The target is T cell receptor beta variable 27, a mammalian variable segment of the T cell receptor beta chain. The site on it is a group of strands with neighbouring loops and short helices. The binder is a 69-residue miniprotein with two helices and a C-terminal strand.

Target sequence: MGPQLLGYVVLCLLGAGPLEAQVTQNPRYLITVTGKKLTVTCSQNMNHEYMSWYRQDPGLGLRQIYYSMNVEVTDKGDVPEGYKVSRKEKRNFPLILESPSPNQTSLYFCASSL

Starting binder: SSEEEEEEKEEIIEDIQYVVNRLRKLEEKKRKNGKLSEEEEELYEELQEFLEYLLEQAKKLGLVVIIPQ

Co-folded model of the target and the binder:
Amino acid sequence: MGPQLLGYVVLCLLGAGPLEAQVTQNPRYLITVTGKKLTVTCSQNMNHEYMSWYRQDPGLGLRQIYYSMNVEVTDKGDVPEGYKVSRKEKRNFPLILESPSPNQTSLYFCASSL
Amino acid sequence: SSEEEEEEKEEIIEDIQYVVNRLRKLEEKKRKNGKLSEEEEELYEELQEFLEYLLEQAKKLGLVVIIPQ
């Protein structure tokens, strides 16, 4: 586990998701050392109150991790284990993996709405 | 061996980078044109399936790959 992940920290952010504010982002992905804290950012400029994080896995569909009804309010979704979020600013809803593990390898979606 | 495993991980990461870049270009085209051709839609689906495979292989190798969309 340890040495096999040390050389691979790659930042890639795949845009064009539901949180899209008409700005296309370059390919995005993050590869991290197991156990090393990782924060995935999400921003929206549409002044939306609602923000949510999801993960998508084959055979399981889209499962909600956490959501936020408004700034300073966050609640657990379907699969919150191993994740944290914060909503200190209306436009930002970072997803925090305190100690990433291989079962968190996935596609992640950040969405916003009114 | 540990060296062979690290080479396998590097190859998986490179393949993921390639596939994600390809998917992104198709998504940009769809946004600009409103749609993709039938051939491009088929390619998009094939690339998505390949990405799912690559992520499963990465997981088996102990990699944590986060692809925000």

Nothing here has been made or assayed: all structures and binding effects are computed.

At the start, binder residues 64 to 69 pair by backbone hydrogen bonds with target Leu30 and Thr32 on one side and Ser106 and Tyr108 on the other. Helix 1 lies against target Tyr8, Leu14, Tyr29 and Ile31, and helix 2 against Pro58, Pro102, Asn103 and Thr105. Each mutant is compared with the baseline, the best design up to that point. Edited residues are always the binder's, and their contact partners are the target's.

## Mutant 1

The edits are Glu6Asp, Ile66Thr and Gln69Glu. Glu6, in helix 1, grazes Gln4, Leu5 and Tyr8. In the strand, Ile66 rests against Leu30 and Tyr108, while terminal Gln69 meets Leu14 and Phe109.

Our calculations indicate that these edits disfavor complex formation. No reliable pose emerges, and the baseline stays. A small polar threonine may suit the hydrophobic surroundings of position 66 poorly, though the edits cannot be separated.

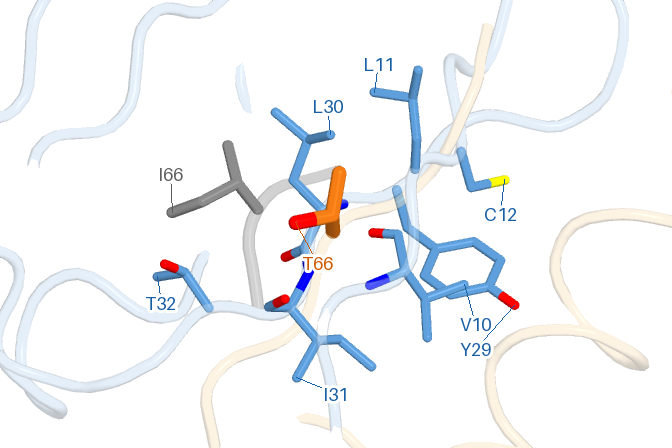
Ile66Thr overlaid on the baseline pose near target Tyr29, Leu30 and Ile31, with the old side chain gray, the new one orange and target residues blue. In every panel, a dashed line is a polar contact in that particular model; the text follows the consensus of the predictions, so the two can differ.

## Mutant 2

This mutant combines Lys9Arg, Val64Leu and Ile67Val. Lys9, in helix 1, only brushes Leu5. Val64 opens the strand against Thr32 and the Pro100 to Pro102 turn, and Ile67 contacts Leu14 and Leu107.

The mutant is predicted to be a worse binder than the baseline, and its placement is uncertain. Leucine may fit the turn less well than valine, which is compact and favors strands.

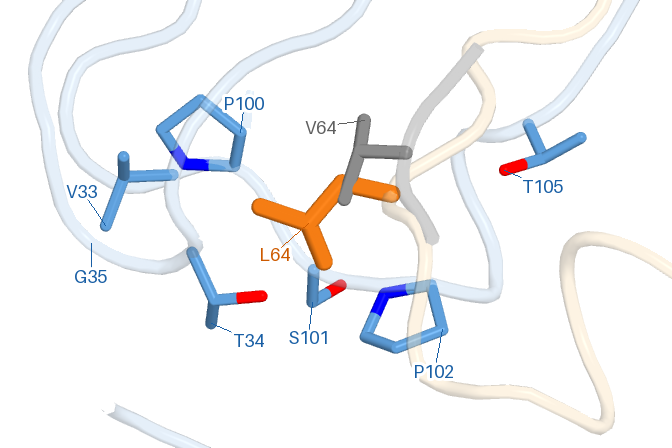
Val64Leu overlaid on the baseline pose beside target Pro100, Ser101 and Pro102.

## Mutant 3

Glu10Ala removes a helix 1 side chain that hydrogen-bonds to Tyr8. Ile66Lys replaces the strand residue lying against Leu30 and Tyr108.

Predicted affinity after these edits: reduced. The complex cannot be modelled with confidence. Burying a charge at position 66 is probably costly, and the missing hydrogen bond may add to the loss.

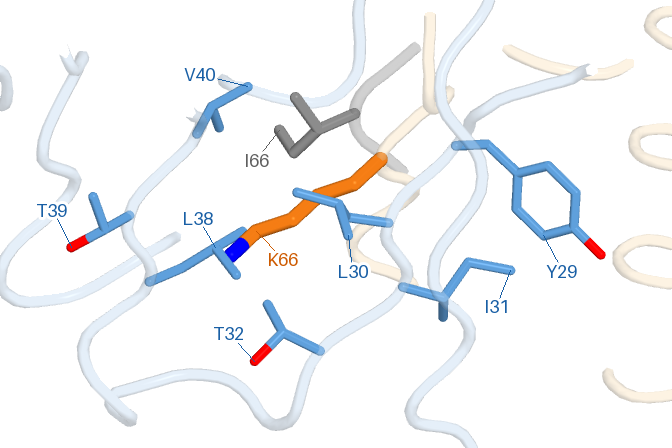
Ile66Lys overlaid on the baseline pose near target Leu30, Leu38 and Val40.

## Mutant 4

Gln48Met and Glu52Met both fall in helix 2. Gln48 has no lasting target contact, and Glu52 touches Pro58.

Our calculations indicate that the pair favors complex formation, and it becomes the baseline. Met48 reaches Leu107, and Met52 spreads across Gln56, Asp57, Pro58 and Leu107. Binder Leu55 also gains Ser106, although binder Lys59 now sits near the like-charged Arg55. Flexible nonpolar side chains probably cover Leu107 and Pro58 better than polar ones.

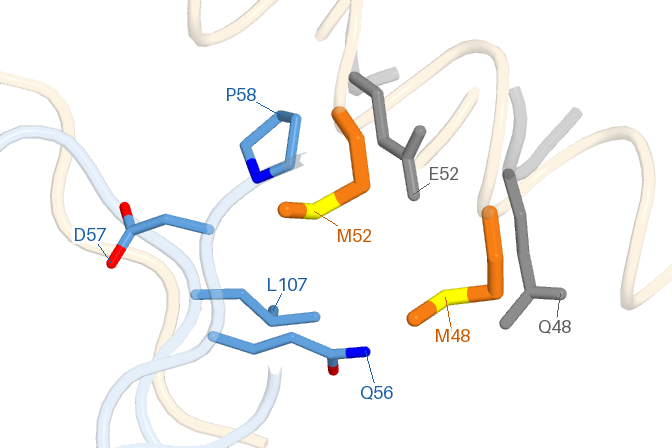
Gln48Met and Glu52Met with target Gln56, Asp57, Pro58 and Leu107.

## Mutant 5

The edits are Lys59Arg and Ile67Val. Lys59, in helix 2, contacts Pro102, Asn103 and Thr105. Ile67 touches Leu107, and its backbone pairs with Ser106 and Tyr108.

The mutant is predicted to bind about as well as the baseline, which is kept. Arg59 holds Pro102 and Thr105 but leaves Asn103 and the vicinity of Arg55. Val67 keeps the isoleucine's contacts, suggesting that the extra methyl group contributes little here.

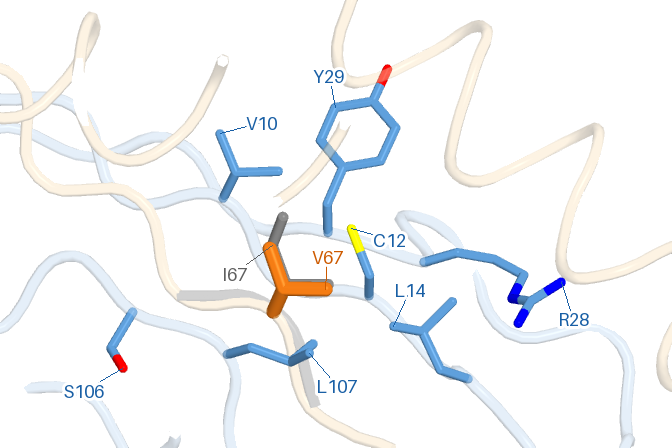
Ile67Val among target Cys12, Leu14, Ser106 and Leu107.

## Mutant 6

Glu6Phe changes a helix 1 residue with no stable contact in this baseline. Val64His changes the strand residue beside Thr32, Pro100, Ser101 and Pro102.

Predicted affinity after these edits: greatly reduced. No dependable pose is found. Histidine is the second larger residue tried at 64, which again suggests limited room, though Phe6 may share the blame.

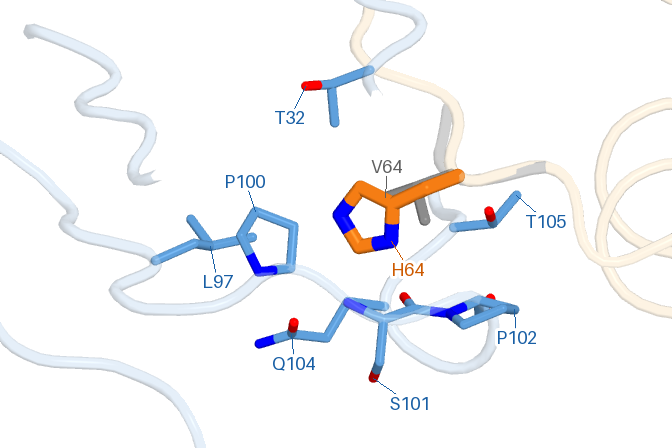
Val64His overlaid on the baseline pose near target Thr32, Pro100 and Pro102.

## Mutant 7

Ile13Tyr and Leu63Lys come together. Ile13, in helix 1, lies against Ile31. Leu63, in the loop before the strand, hydrogen-bonds to Thr105 through its backbone.

Our calculations indicate that the pair disfavors complex formation. Lys63 keeps the backbone bond, but Tyr13 leaves Ile31 and only skims Thr32. Losing that aliphatic contact is a plausible cause.

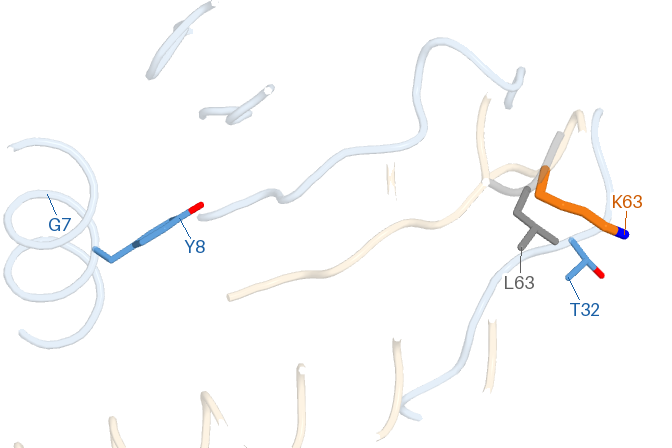
Leu63Lys near target Gly7, Tyr8 and Thr32.

## Mutant 8

The edits are Arg24Phe and Ile67Leu. Arg24, in helix 1, lies against Arg28 despite their shared charge, and Ile67 contacts Leu107.

The mutant is predicted to be a much worse binder than the baseline. Phe24 still touches Arg28, without the repulsion. Leu67 keeps the strand pairing and adds Val10, Leu11, Cys12 and Tyr29. These contacts do not explain the loss, although leucine's lower preference for strands could matter.

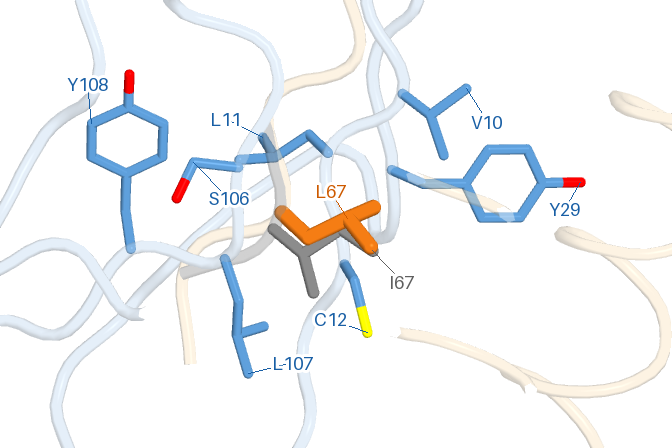
Ile67Leu among target Val10, Leu11, Cys12, Tyr29 and Leu107.

## Mutant 9

This mutant carries Gln17Leu, Val65Ile and Ile67Leu. Gln17, in helix 1, touches and hydrogen-bonds to Tyr29. In the strand, Val65 contacts Ile31 and Ile67 contacts Leu107.

Predicted affinity after these edits: reduced. Leu17 stays on Tyr29 without the hydrogen bond, Ile65 loses Ile31, and Leu67 keeps Leu107. The strand's backbone bonds survive, so side-chain fit may be at fault. Leu67 is common to this mutant and the previous one, but is isolated in neither.

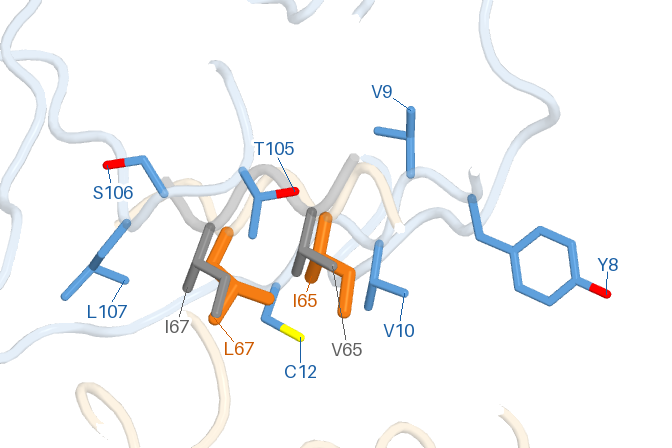
Val65Ile and Ile67Leu near target Val10, Cys12, Ser106 and Leu107.

## Mutant 10

Pro68Leu and Gln69Tyr alter the C-terminal end. Pro68 touches Val40, and Gln69 meets Leu107 and Phe109 while its backbone pairs with Tyr108.

Our calculations indicate that the pair favors complex formation, and both edits carry forward. The pose shifts. Leu68 keeps Val40 and gains backbone pairing with Arg28, and Tyr69 adds Pro27. Binder Arg24 moves off Arg28, and binder Ile66 off Leu38. Replacing proline supplies a backbone NH, which may help the strand pair further along.

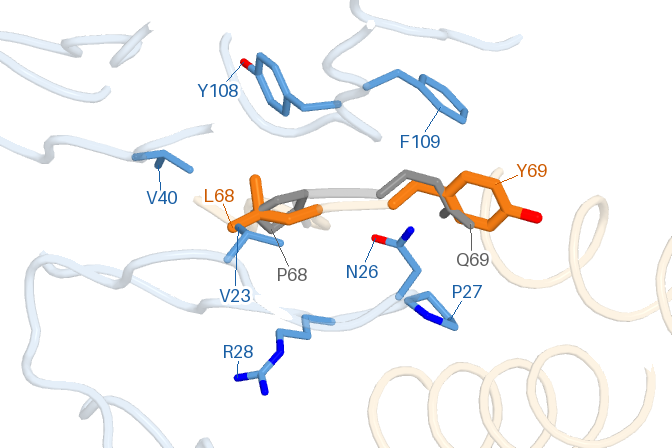
Pro68Leu and Gln69Tyr with target Pro27, Arg28, Val40 and Phe109.

## Mutant 11

The edits are Glu6Ile, Leu51Lys and Leu55Gln. Glu6 brushes Gln4, Leu5 and Leu6. In helix 2, Leu51 grazes Leu107, and Leu55 rests on Thr105 and Ser106.

The mutant is predicted to be a far worse binder than the baseline, with no trustworthy pose. Two polar replacements probably weaken the nonpolar face that helix 2 presents to this target segment.

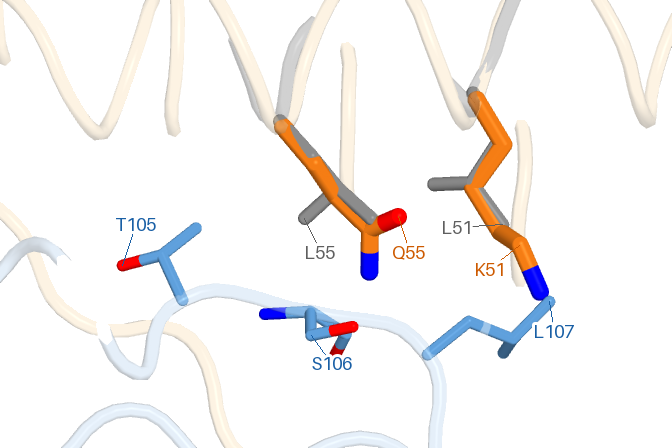
Leu51Lys and Leu55Gln overlaid on the baseline pose beside target Thr105, Ser106 and Leu107.

## Mutant 12

Glu3Gly, Met52Lys and Glu56Gln are combined. Glu3 has no regular target partner. In helix 2, Met52 covers Gln56, Asp57 and Pro58, and Glu56 touches Pro58.

Predicted affinity after these edits: reduced. Gly3 makes no lasting contact, binder Gln56 keeps Pro58, and binder Leu55 gains Leu107. Lys52, however, has only glancing contact with target Gln56 and Pro58. With glutamate and lysine both in weaker designs, position 52 seems to prefer a nonpolar side chain.

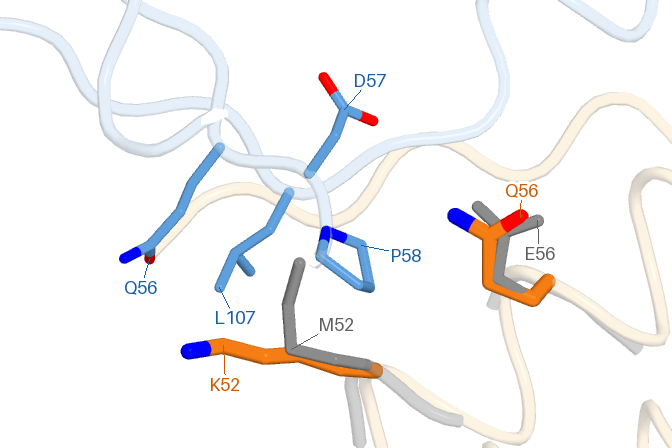
Met52Lys and Glu56Gln with target Gln56, Asp57, Pro58 and Leu107.

## Mutant 13

The edits are Arg24Tyr, Val65Ile and Leu68Glu. Arg24 now skims Asn26 and Pro27, Val65 contacts Ile31, and Leu68 contacts Val40.

Our calculations indicate that these edits strongly disfavor complex formation. Yet Tyr24 lies against Asn26 and Pro27 and hydrogen-bonds to the former, Ile65 keeps Ile31, and binder Ile66 regains Leu38. Glu68 forms a salt bridge with Arg28 but also sits against Val40 and Trp53. Stripping water from a carboxylate there may cost more than the salt bridge returns.

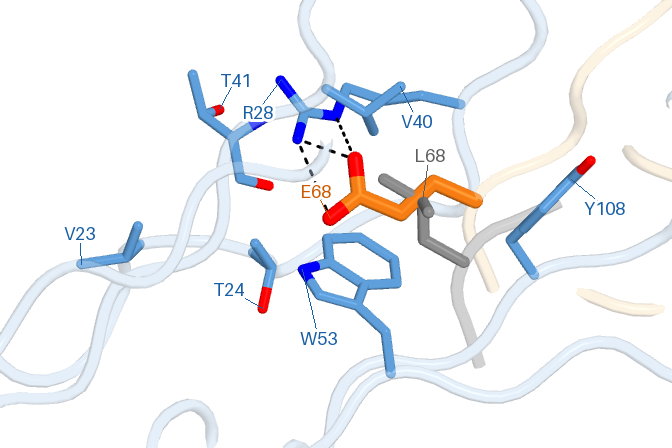
Leu68Glu with target Arg28, Val40 and Trp53.

## Mutant 14

This mutant combines Glu6Asp, Ile13Met and Leu55Tyr. Glu6 lightly touches Gln4, Leu5 and Leu6, Ile13 contacts Ile31, and Leu55 lies on Thr105 and Ser106.

The mutant is predicted to bind much worse than the baseline, and it cannot be placed reliably. Tyrosine may be too bulky at 55, where glutamine may have been too polar, but both mutants carry other edits.

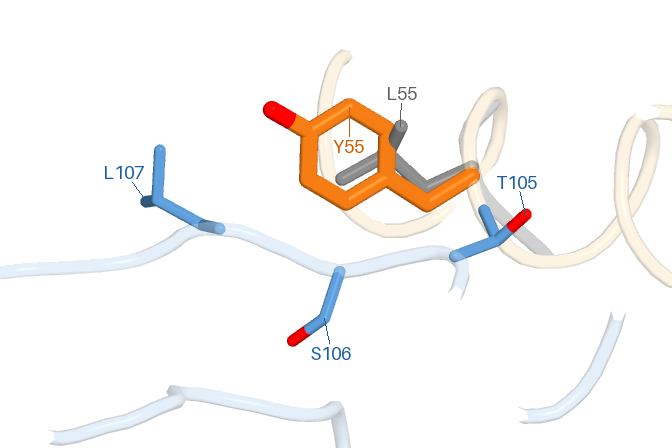
Leu55Tyr overlaid on the baseline pose beside target Thr105, Ser106 and Leu107.

## Mutant 15

The edits are Glu6Lys, Arg24Gly and Lys59Tyr. Glu6 and Arg24 make only light contacts, with Gln4 to Leu6 and with Asn26 and Pro27 respectively. Lys59 meets Pro102, Asn103 and Thr105, close to Arg55.

Predicted affinity after these edits: sharply reduced. The pose moves, and neither Lys6 nor Gly24 holds a contact. Tyr59 keeps Pro102 and Asn103 but loses Thr105, and binder Glu56 leaves Pro58. Glycine may destabilize helix 1, and a rigid ring may fit position 59 less well than a flexible chain.

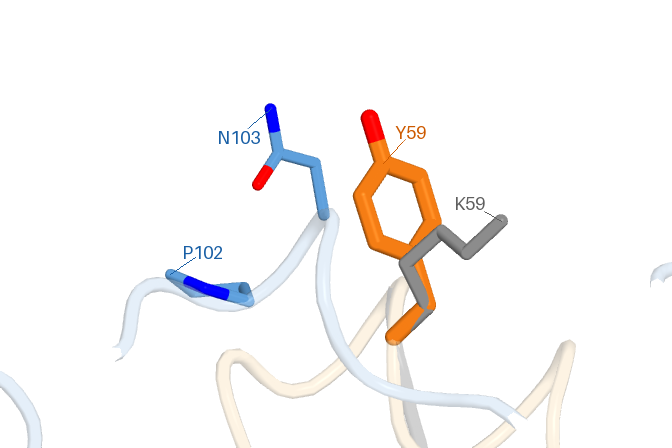
Lys59Tyr beside target Pro102 and Asn103, with the old binder overlaid on the new pose.

## Mutant 16

Ile66Leu, Leu68Val and Tyr69Gln rework the strand and its tip. Ile66 contacts Tyr108 and pairs with Leu30, Leu68 contacts Val40 and pairs with Arg28, and Tyr69 meets Pro27, Leu107 and Phe109.

Our calculations indicate that these edits favor complex formation, and all enter the baseline. The pairings with Leu30 and Arg28 disappear, but Leu66 reaches Leu38 and Leu97 as well as Tyr108, and Val68 contacts Gln25, Val40 and Trp53. The restored Gln69 gives up Pro27 and makes a backbone hydrogen bond to Gln25. Better filling of the hydrophobic surface beneath 66 and 68 is a likely reason.

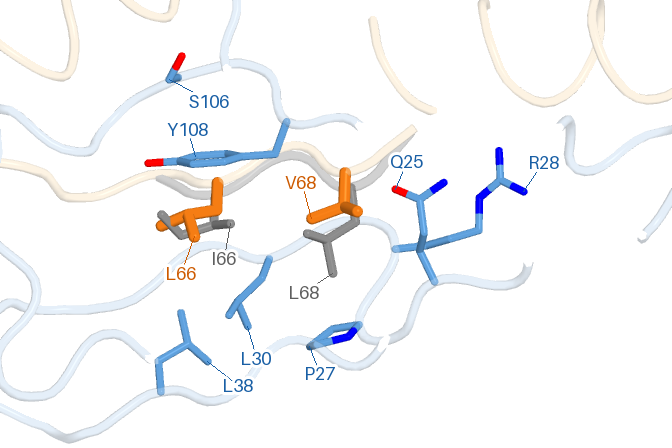
Ile66Leu and Leu68Val near target Gln25, Leu38 and Tyr108, with the old binder overlaid on the new pose.

## Mutant 17

The edits are Gln17Leu, Leu43Glu and Ile67Val. Neither Gln17 nor Leu43, in helix 2, has a persistent contact in this baseline. Ile67 touches Leu107.

The mutant is predicted to be a better binder and replaces the baseline. Leu17 meets Tyr29, Val67 adds Cys12 and Leu14, and Glu43 stays clear of the target. Binder Glu6, Glu10 and Arg24 gain Pro3, Leu5 and Arg28 respectively, while Lys59 loses Pro102.

The new hydrophobic contacts probably help. Leu17 and Val67 both appeared earlier in mutants that brought no gain, so their value may depend on the surrounding edits. Here, for instance, Gln17 has no hydrogen bond to give up.

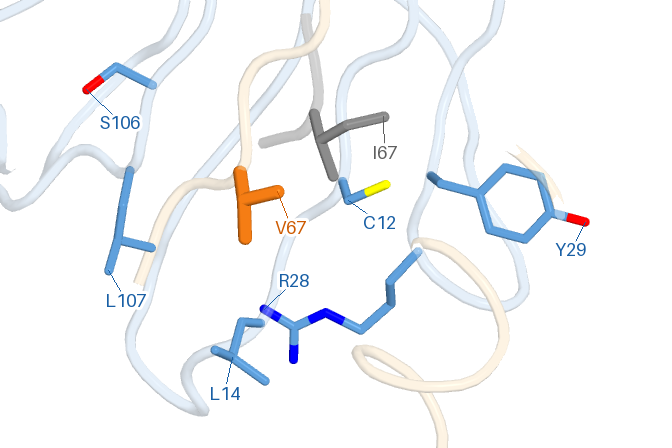
Ile67Val with target Cys12, Leu14 and Leu107.

## Mutant 18

This mutant carries Lys59Arg, Val67Ile and Val68Ala. Lys59 touches Asn103 and Thr105 and forms a salt bridge with Asp57, near Arg55. Val67 contacts Cys12, Leu14 and Leu107, and Val68 sits among Leu13, Leu19, Val40 and Trp53.

Predicted affinity after these edits: reduced. Arg59 keeps its partners and adds a hydrogen bond to the Thr105 backbone, and Ile67 matches valine's contacts. Elsewhere, the binder gains contacts with Tyr8 and Gly15 and loses others with Leu5 and Pro58. Ala68 retains its backbone pairing but loses its side-chain contacts. Since the same pair of swaps at 59 and 67 is otherwise conservative, the emptied space at 68 is the likeliest cause.

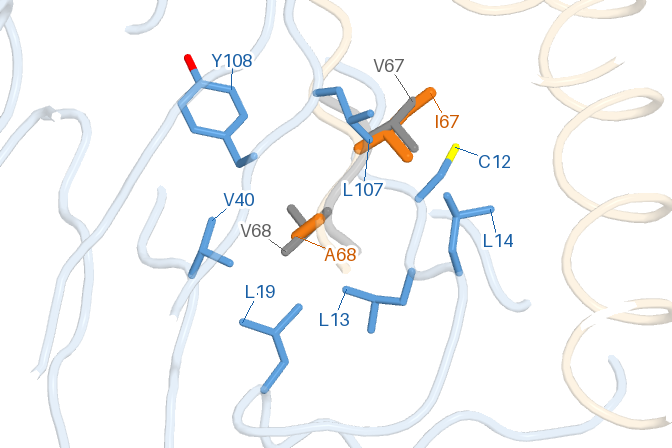
Val67Ile and Val68Ala with target Leu13, Leu14, Leu19, Val40 and Leu107.

## The resulting design

Mutant 17 is the best overall. It has a confidently modelled interface and is predicted to bind far better than the start. It carries Gln17Leu, Leu43Glu, Gln48Met, Glu52Met, Ile66Leu, Ile67Val and Pro68Val.

Final binder: SSEEEEEEKEEIIEDILYVVNRLRKLEEKKRKNGKLSEEEEEEYEELMEFLMYLLEQAKKLGLVVLVVQ

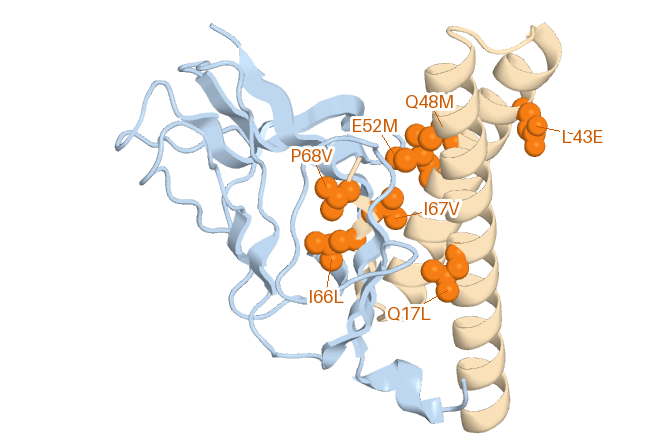
The final complex, with the target pale blue, the binder pale orange and the side chains that differ from the start as orange spheres.

## What this target wants

The predictions favor a nonpolar binder strand paired on both edges, with target Val10, Cys12 and Leu14 on one side and Ser106 and Tyr108 on the other. Valine suits position 64, beside the Pro100 turn, and positions 65 and 67. Position 66 favors leucine against Leu38, Leu97 and Tyr108, and 68 needs enough hydrophobic bulk to reach Val40 and Trp53, as valine has.

On helix 2, the models favor methionine at 52 and leucine at 55, covering target Pro58 and Thr105 to Leu107, with a flexible basic residue at 59 near Asp57. Helix 1 adds Leu17 against target Tyr29, and Val20 and Leu23 against target Leu14.

The predictions argue against polar or charged residues at 52, 55, 66 and 68, larger ones at 64 and 65, leucine at 67, alanine at 68, and aromatic rings at 13, 24, 55 and 59. Every mutant changes several residues, so these preferences are inferred from combinations.